The target is nucleoside diphosphate kinase B from a percomorph fish, an enzyme that transfers phosphate between nucleotides. Its binding site spans several helices and loops, combining a hydrophobic patch with polar and charged residues, and is approached by an 89-residue minibinder with two main helices. All structures and binding effects here are model predictions, and experiments might show otherwise.

Target sequence: MERTFVAVKPDGVQRGLCGEIIKRFEHRGFKLVAAKFLQASEEHMKKHYLDLKDMPFYAGLCKYMSSGPVFAMVWEGQDIVKLTRMMLGETNPAESKPGSIRGDLCINIGRNIIHGSDTLQNAKTEIDLWFKAEEFVNYEQVFKPFLYE

Starting binder: GSSSPSPAGMSRAEREALFERFRAGYEAHREQRLEALYRRMREAAAANAANGRGARLTDEQFEEFMDEEERIESRYEQVVFDLRQYVFN

Co-folded model of the target and the binder:
Amino acid sequence: MERTFVAVKPDGVQRGLCGEIIKRFEHRGFKLVAAKFLQASEEHMKKHYLDLKDMPFYAGLCKYMSSGPVFAMVWEGQDIVKLTRMMLGETNPAESKPGSIRGDLCINIGRNIIHGSDTLQNAKTEIDLWFKAEEFVNYEQVFKPFLYE
Amino acid sequence: GSSSPSPAGMSRAEREALFERFRAGYEAHREQRLEALYRRMREAAAANAANGRGARLTDEQFEEFMDEEERIESRYEQVVFDLRQYVFN
């Protein structure tokens, strides 16, 4: 079983889309193992982007990424990084298929509501950045035999 | 502000130009990180030769360097995506 990081970005939070996004992931059969609702501090984002501190966009990017609330989550399931990337759709909503989150709910690339990890390696990194080990919940999905052979 | 132009108040065309300038600058940063990685790989192989192990990476060293390369590439893609959000919002 793999884990991935998913975050509803401030535009998705403001549009009230957290519940719909959670519903889609639960309906797919993925297991929620951590979640938190927060506004990241500018200081947190300065640490997140520290490798970019000498770039001309650093300050603006850090301020932008701390500008509003985020709903951060960790989901678990088989092939979940690949499957959630498909469920999100393309970065540009205009290229996203109907049925995907962005294809159903977004119009503009600058307002694409959600982030999901693009590789398993990046998922591990993003999870560690946003969650401590004690914030994960261990439980069994009782319907697991109806999702997997 | 004082560090660089911001997208506030820019037309769509101006934002596209700003994004491409930021992305190109970050491309150079990515290339510097990759070059540093490849230099470290060459140095590790040379150190192995000096220790009588042959002028090649061990399987463990090779995997560690390849994992780092993947992180650099994935970081590049993630940051370019975040820049697009910043510039066009």
């Amino acid at each position: 079983m793999e884990r991935t990081f998913v975050a509803v970005k401030p535009d998705g939070v403001q549009r009230g889309l957290c519940g719909e996004i959670i519903k889609r992931f639960e309906h797919r059969g993925f297991k929620l193992v951590a979640a938190k609702f927060l506004q990241a501090s500018e200081e947190h984002m300065k640490k997140h982007y520290l490798d970019l501190k000498d770039m001309p966009f650093y300050a603006g990017l850090c301020k932008y990424m701390s500008s509003g609330p985020v709903f951060a989550m960790v989901w678990e399931g088989q092939d979940i990084v690949k499957l959630t990337r498909m469920m999100l759709g393309e970065t540009n909503p205009a290229e996203s298929k109907p049925g995907s989150i962005r294809g159903d709910l977004c119009i503009n690339i600058g307002r694409n509501i959600i982030h999901g990890s693009d590789t398993l390696q990046n998922a591990k990194t993003e999870i560690d950045l946003w969650f401590k080990a004690e914030e994960f919940v261990n439980y069994e999905q009782v319907f697991k035999p109806f999702l997997y052979e | 502000g004082s560090s660089s132009p911001s997208p506030a108040g820019m037309s769509r065309a101006e934002r596209e130009a700003l994004f491409e300038r930021f992305r190109a600058g970050y491309e150079a940063h990515r290339e510097q990180r990759l070059e540093a990685l490849y230099r470290r790989m060459r140095e590790a192989a040379a150190a192995n030769a000096a220790n009588g192990r042959g002028a090649r990476l061990t399987d463990e060293q090779f995997e560690e360097f390849m994992d780092e390369e993947e992180r650099i590439e994935s970081r590049y893609e993630q940051v370019v995506f975040d820049l697009r959000q910043y510039v066009f919002n």

Initially, binder Phe22, Tyr26, Val79, Leu83 and Tyr86 cover the patch formed by target Leu52, Pro56, Phe57, Leu61 and Tyr64. Binder Arg33 and Arg75 form salt bridges with target Asp51. Every substitution is in the binder, and each mutant is compared with the parent, the best design so far.

## Mutant 1

Tyr26→Arg/Arg33→Lys/Arg84→Ala/Asn89→Asp is predicted to destabilize the complex. No reliable pose emerges, so the new contacts are unknown. In the parent, Tyr26 rests on target Leu52 and Phe57, Arg33 pairs with target Asp51, Arg84 grazes target Ile109, and Asn89 hydrogen-bonds to target Tyr64 and Arg111. Placing a charge against the hydrophobic patch may be costly, but no substitution is isolated.

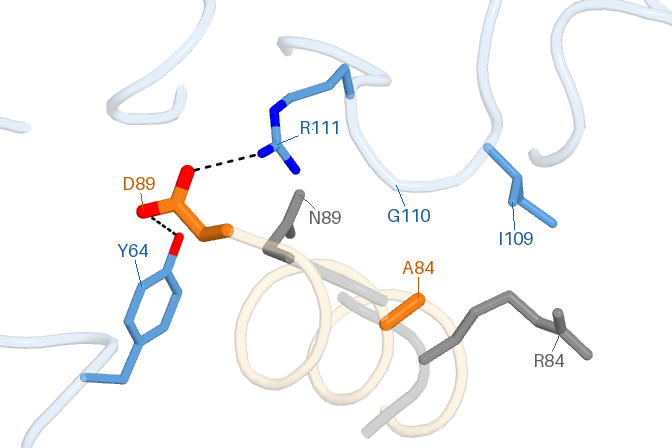
Asn89→Asp and Arg84→Ala near target Tyr64, Ile109 and Arg111, with old side chains gray, new ones orange and target residues blue. Each close-up shows one of several predicted models, with close polar atoms joined by dashes; the discussion ignores those that don't recur across predictions.

## Mutant 2

Arg71→His is predicted to stabilize the complex greatly, and becomes the parent. Arg71, in the second helix, has no lasting contact, whereas histidine hydrogen-bonds to target Asp118 and packs against it and Asn122. The pose shifts, with binder Ser74 also bonding to Asp118 and binder Glu70 pairing with target Arg85. A compact polar ring probably fits here better than a long, flexible chain.

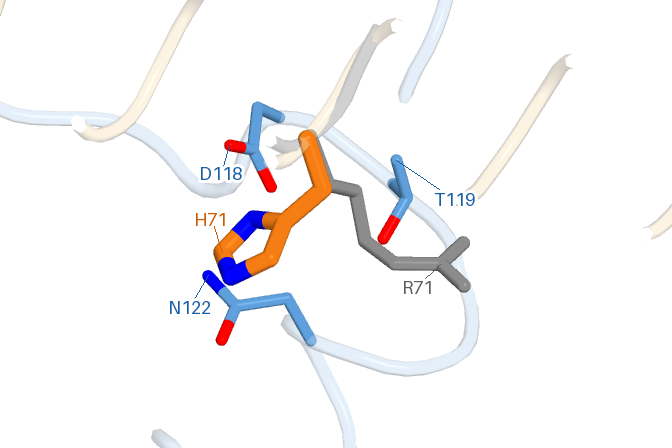
Arg71→His near target Asp118, Thr119 and Asn122, with the old binder overlaid on the new pose.

## Mutant 3

Predicted stability rises with Tyr26→Leu/Phe62→Arg/Gln78→Glu, which is carried forward. Glu78 forms a hydrogen bond to target His115, which glutamine only brushes. Leu26 sits more loosely than tyrosine on target Leu52 and Phe57, and position 62 stays outside the interface. The new bond may help, although the three effects cannot be separated.

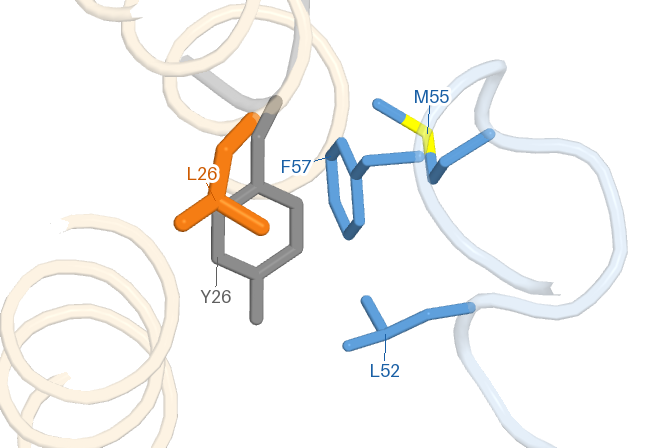
Tyr26→Leu beside target Leu52, Met55 and Phe57.

## Mutant 4

His71→Met is predicted to destabilize the complex severely, and the parent is kept. Methionine loses the contacts with target Asp118 and Asn122, the pose shifts, and the hydrogen bonds from binder Ser74 to Asp118 and binder Glu78 to target His115 disappear. Since arginine can donate hydrogen bonds yet also fares poorly, histidine's shape probably matters alongside its polarity.

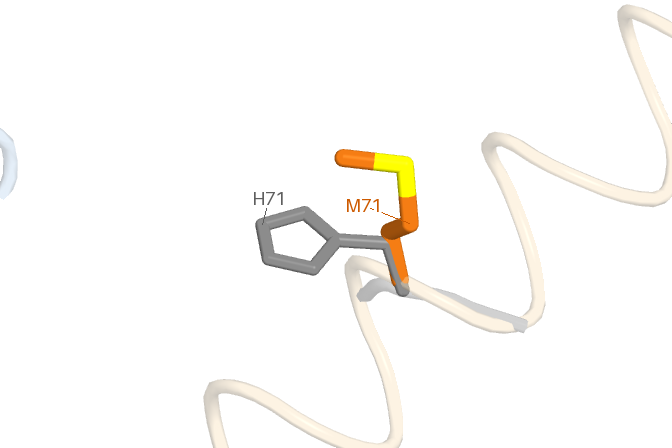
His71→Met, with the old binder overlaid on the new pose and no target residue close enough to draw.

## Mutant 5

Glu70→Leu/Phe81→Val/Tyr86→Trp/Asn89→Gln is predicted to stabilize the complex and becomes the parent. Trp86 retains tyrosine's packing on target Gly60, Leu61 and Tyr64 and also reaches Phe57. Leu70, like glutamate, lies against target Thr119. Val81 keeps target Ile109 but releases Thr91 and Asn92, while Gln89 trades a hydrogen bond to target Arg111 for packing on Tyr64. Fuller coverage of the hydrophobic patch is a plausible but unisolated cause.

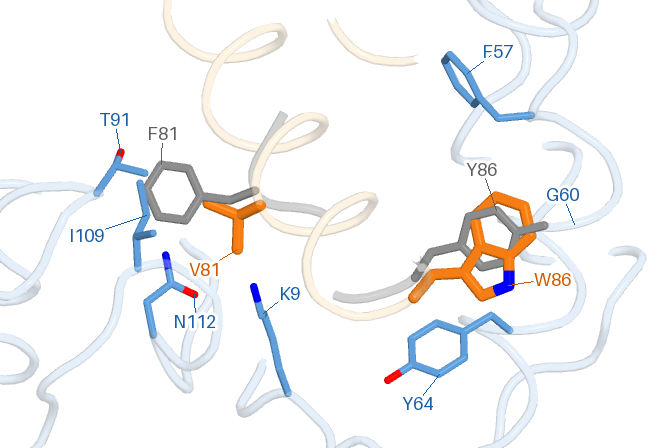
Tyr86→Trp and Phe81→Val near target Phe57, Tyr64, Thr91 and Ile109.

## Mutant 6

Ser2→Leu/Arg21→Ala/Asp67→Ala leaves predicted stability essentially unchanged and is not kept. Positions 2 and 21 lack steady contacts before and after, and position 67 only skims target Thr119. Contacts gained and lost elsewhere have no evident net effect.

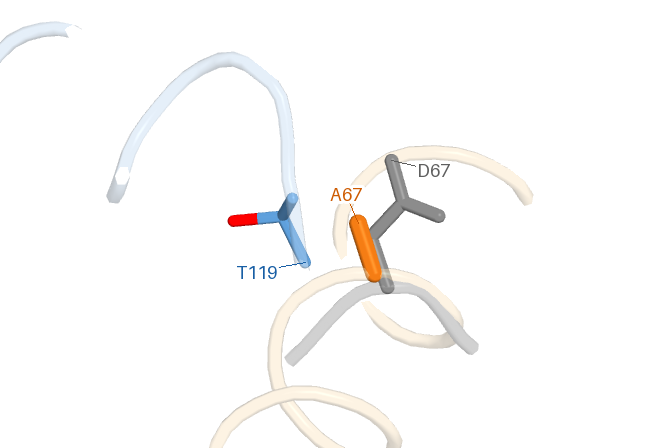
Asp67→Ala beside target Thr119.

## Mutant 7

Ser2→Leu/Arg23→Glu/Glu27→Phe is predicted to be neutral, so the parent stands. None of these positions engages the target in either form, which probably explains why even a charge reversal on the first helix is tolerated.

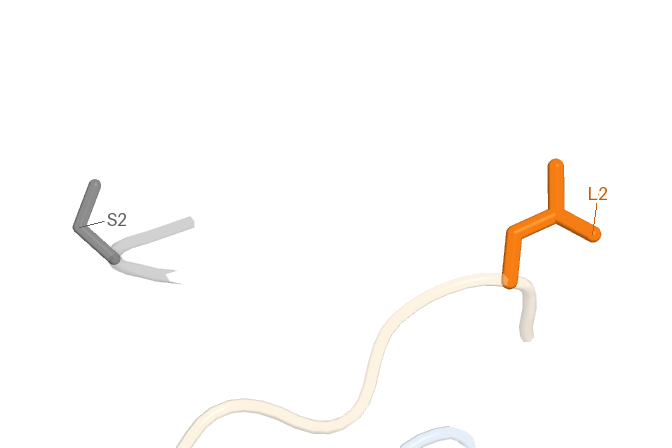
Ser2→Leu, with the old binder overlaid on the new pose and no target residue in drawing range.

## Mutant 8

With Arg12→Glu/Arg42→Gly/Ala45→Val, the modelled complex is about as stable as before, and the parent remains. All three sites lie in the first helix without steady target contact. Glycine and valine generally favor helices less than the residues they replace, but no net penalty appears.

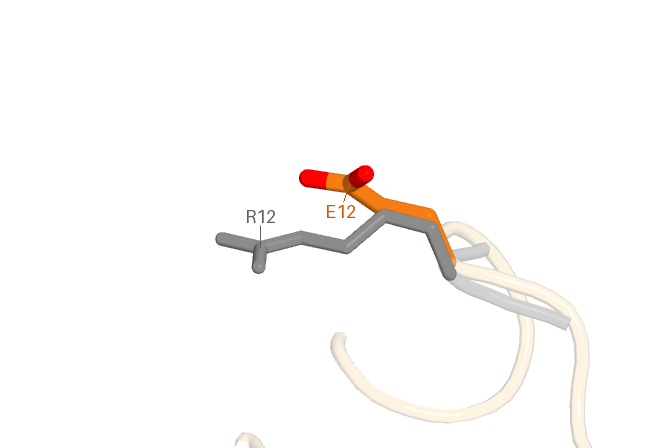
Arg12→Glu, with no target residue near enough to show.

## Mutant 9

Glu35→Ala/Ala50→Glu/Asp67→Ala is predicted neither to stabilize nor to destabilize the complex and is set aside. Positions 35 and 50 remain off the interface. Ala67, like aspartate, makes only glancing contact with target Thr119, suggesting little need for this charge.

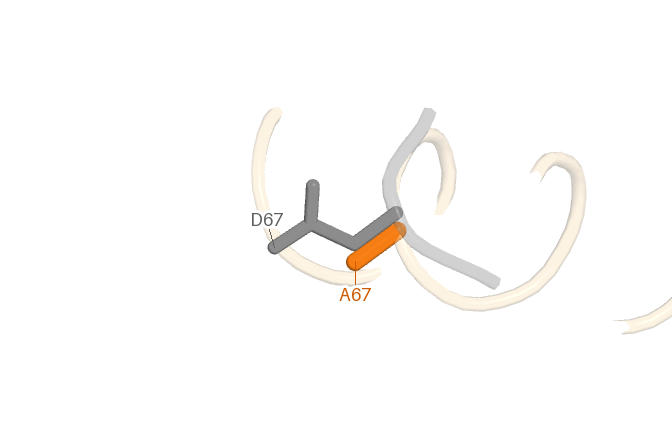
Asp67→Ala, shown without target residues because none is close enough.

## Mutant 10

A large predicted destabilization follows Gly25→Ala/Asp82→Glu/Leu83→Glu/Arg84→Pro, which is discarded. Its pose is too uncertain to assign contacts. In the parent, Asp82 forms a salt bridge with target Lys9 and a hydrogen bond with Tyr49, Leu83 packs against target Phe57 and Leu61, Arg84 rests on target Ile109, and Gly25 grazes target Met55. Lengthening the acid, burying a charge or breaking the helix with proline could each contribute.

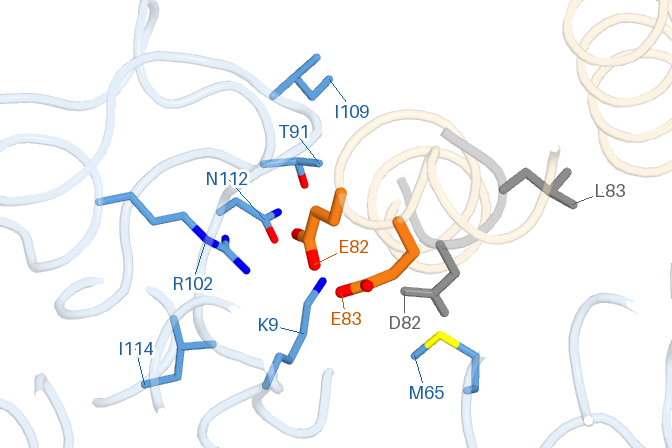
Asp82→Glu and Leu83→Glu near target Lys9, Met65 and Ile109, with the mutant overlaid on the parent's pose.

## Mutant 11

Val87→Ile has no appreciable effect on predicted stability and is not adopted. Neither side chain holds a target contact, so the added carbon presumably has nothing there to pack against. A new hydrogen bond from the backbone of binder Phe88 to target Arg111 brings no clear benefit.

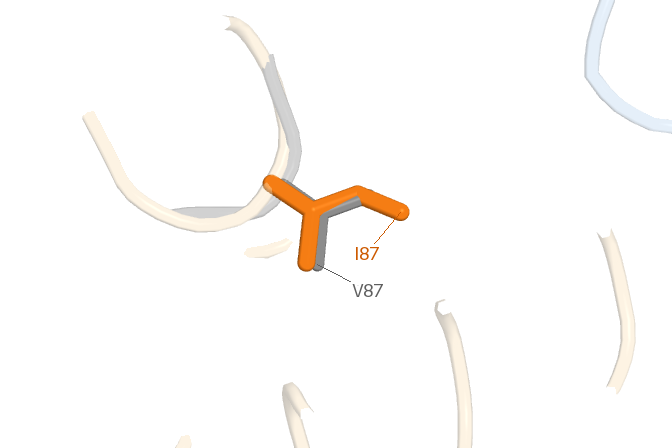
Val87→Ile, with no target residue within drawing distance.

## Mutant 12

Phe22→Trp/His71→Arg/Val81→Arg is predicted to destabilize the complex strongly, leaving the parent in place. Trp22 keeps target Phe57 but loses Pro56. Arg71 packs on target Gln121 instead of Asp118 and Asn122. Arg81 exchanges target Ile109 for Thr91 and brings its positive charge close to target Arg102. Losing histidine is probably harmful, given mutants 2 and 4, and repulsion may add to the cost.

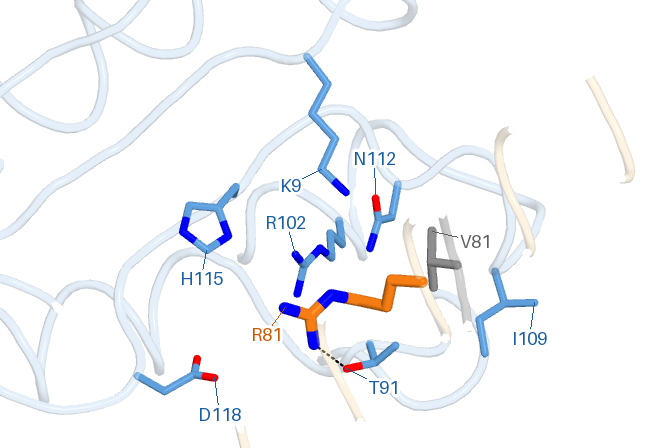
Val81→Arg near target Thr91, Arg102 and Ile109.

## Mutant 13

For Leu26→Ala/Gln85→Arg/Trp86→Phe, predicted stability holds level, and the parent is retained. Ala26 and Phe86 both give up packing on target Phe57, though Phe86 still covers Gly60, Leu61 and Tyr64. Binder Arg85 loses glutamine's hydrogen bond to the target Gly110 backbone and gains a salt bridge with target Asp11, but approaches the like-charged Arg111. Gains and losses may cancel.

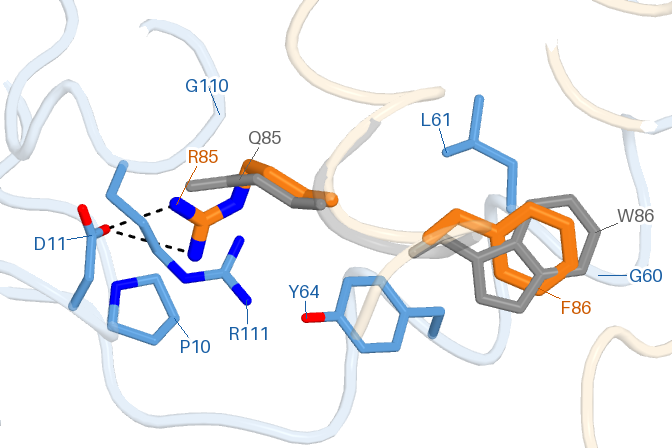
Gln85→Arg and Trp86→Phe near target Asp11, Leu61, Tyr64 and Arg111.

## Mutant 14

Asp67→Gln/Glu77→Asn/Glu78→Arg/Arg84→Ala is predicted to destabilize the complex and is dropped. Asn77 loses glutamate's hydrogen bond to target Thr91, Ala84 loses packing on target Ile109, and position 67 still skims target Thr119. Glu78 only brushes target His115 in this parent, whereas Arg78 packs on it, bonds to the Gly116 backbone and pairs with Asp118, but lies near target Arg85. Repulsion and the lost contacts may outweigh these additions.

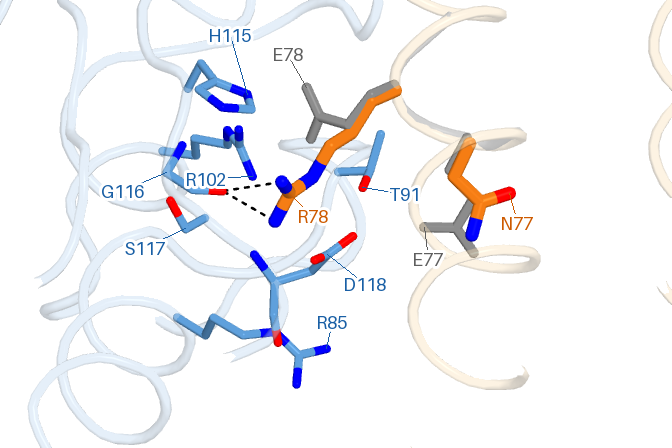
Glu78→Arg and Glu77→Asn near target Arg85, Thr91, His115 and Asp118.

## Mutant 15

Pro5→Ala makes no real difference to predicted stability and is not carried forward. It removes a faint contact between the binder's N-terminal loop and target Pro56, which apparently contributes little.

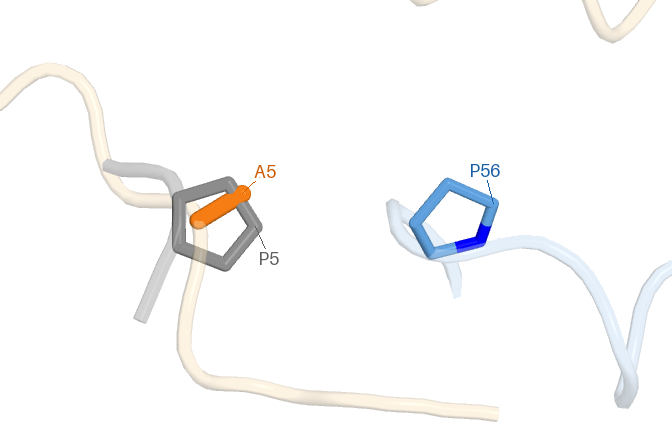
Pro5→Ala beside target Pro56.

## Mutant 16

Phe22→Tyr/Glu78→Asp/Gln85→Asn is predicted to match the parent, which is kept. Tyr22 preserves packing on target Pro56 and Phe57, and Asp78 remains marginal near target His115. Asn85 keeps the hydrogen bond to the target Gly110 backbone and adds others to target Tyr64 and Arg111, without a discernible net gain.

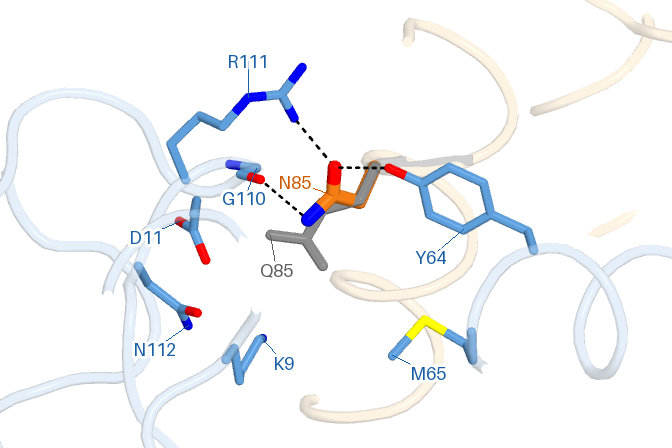
Gln85→Asn near target Tyr64, Gly110 and Arg111.

## Final design

Mutant 5 is the best overall, carrying Tyr26→Leu/Phe62→Arg/Glu70→Leu/Arg71→His/Gln78→Glu/Phe81→Val/Tyr86→Trp/Asn89→Gln. It is predicted to form a much more stable complex than the starting binder, with a confidently modelled interface.

Final binder: GSSSPSPAGMSRAEREALFERFRAGLEAHREQRLEALYRRMREAAAANAANGRGARLTDEQREEFMDEELHIESRYEEVVVDLRQWVFQ

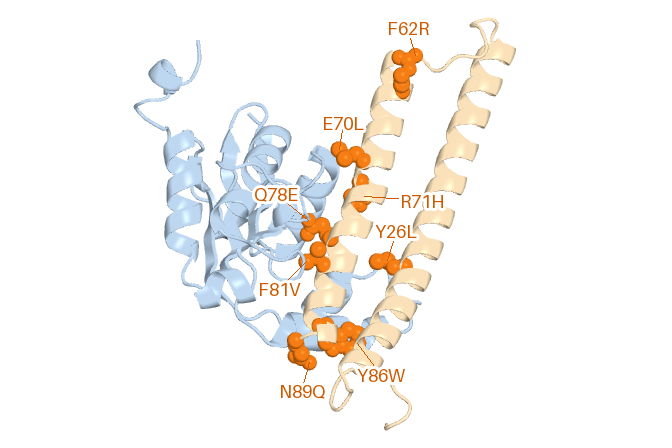
The whole final complex, with the target pale blue, the binder pale orange and side chains that differ from the start as orange spheres.

The predictions most clearly favor histidine at binder position 71, which joins Ser74 in hydrogen-bonding to target Asp118. They also favor nonpolar coverage around target Phe57, Leu61 and Tyr64, supplied by phenylalanine or tyrosine at 22, valine at 79, leucine at 83 and an aromatic ring at 86. The best model surrounds this patch with polar pairs: binder Arg33 and Arg75 with target Asp51, binder Asp82 with target Lys9 and Tyr49, binder Glu77 with target Thr91, and a binder amide at 85 with target Gly110. Binder Val81 and Arg84 pack on target Ile109.

The predictions disfavor methionine or arginine at 71. Less certainly, because these occur only in combinations, they argue against charges at 26 or 83, proline or alanine at 84, and arginine at 78 or 81 beside the target's own arginines. Substitutions confined to positions without steady target contact before or after offer no predicted gain.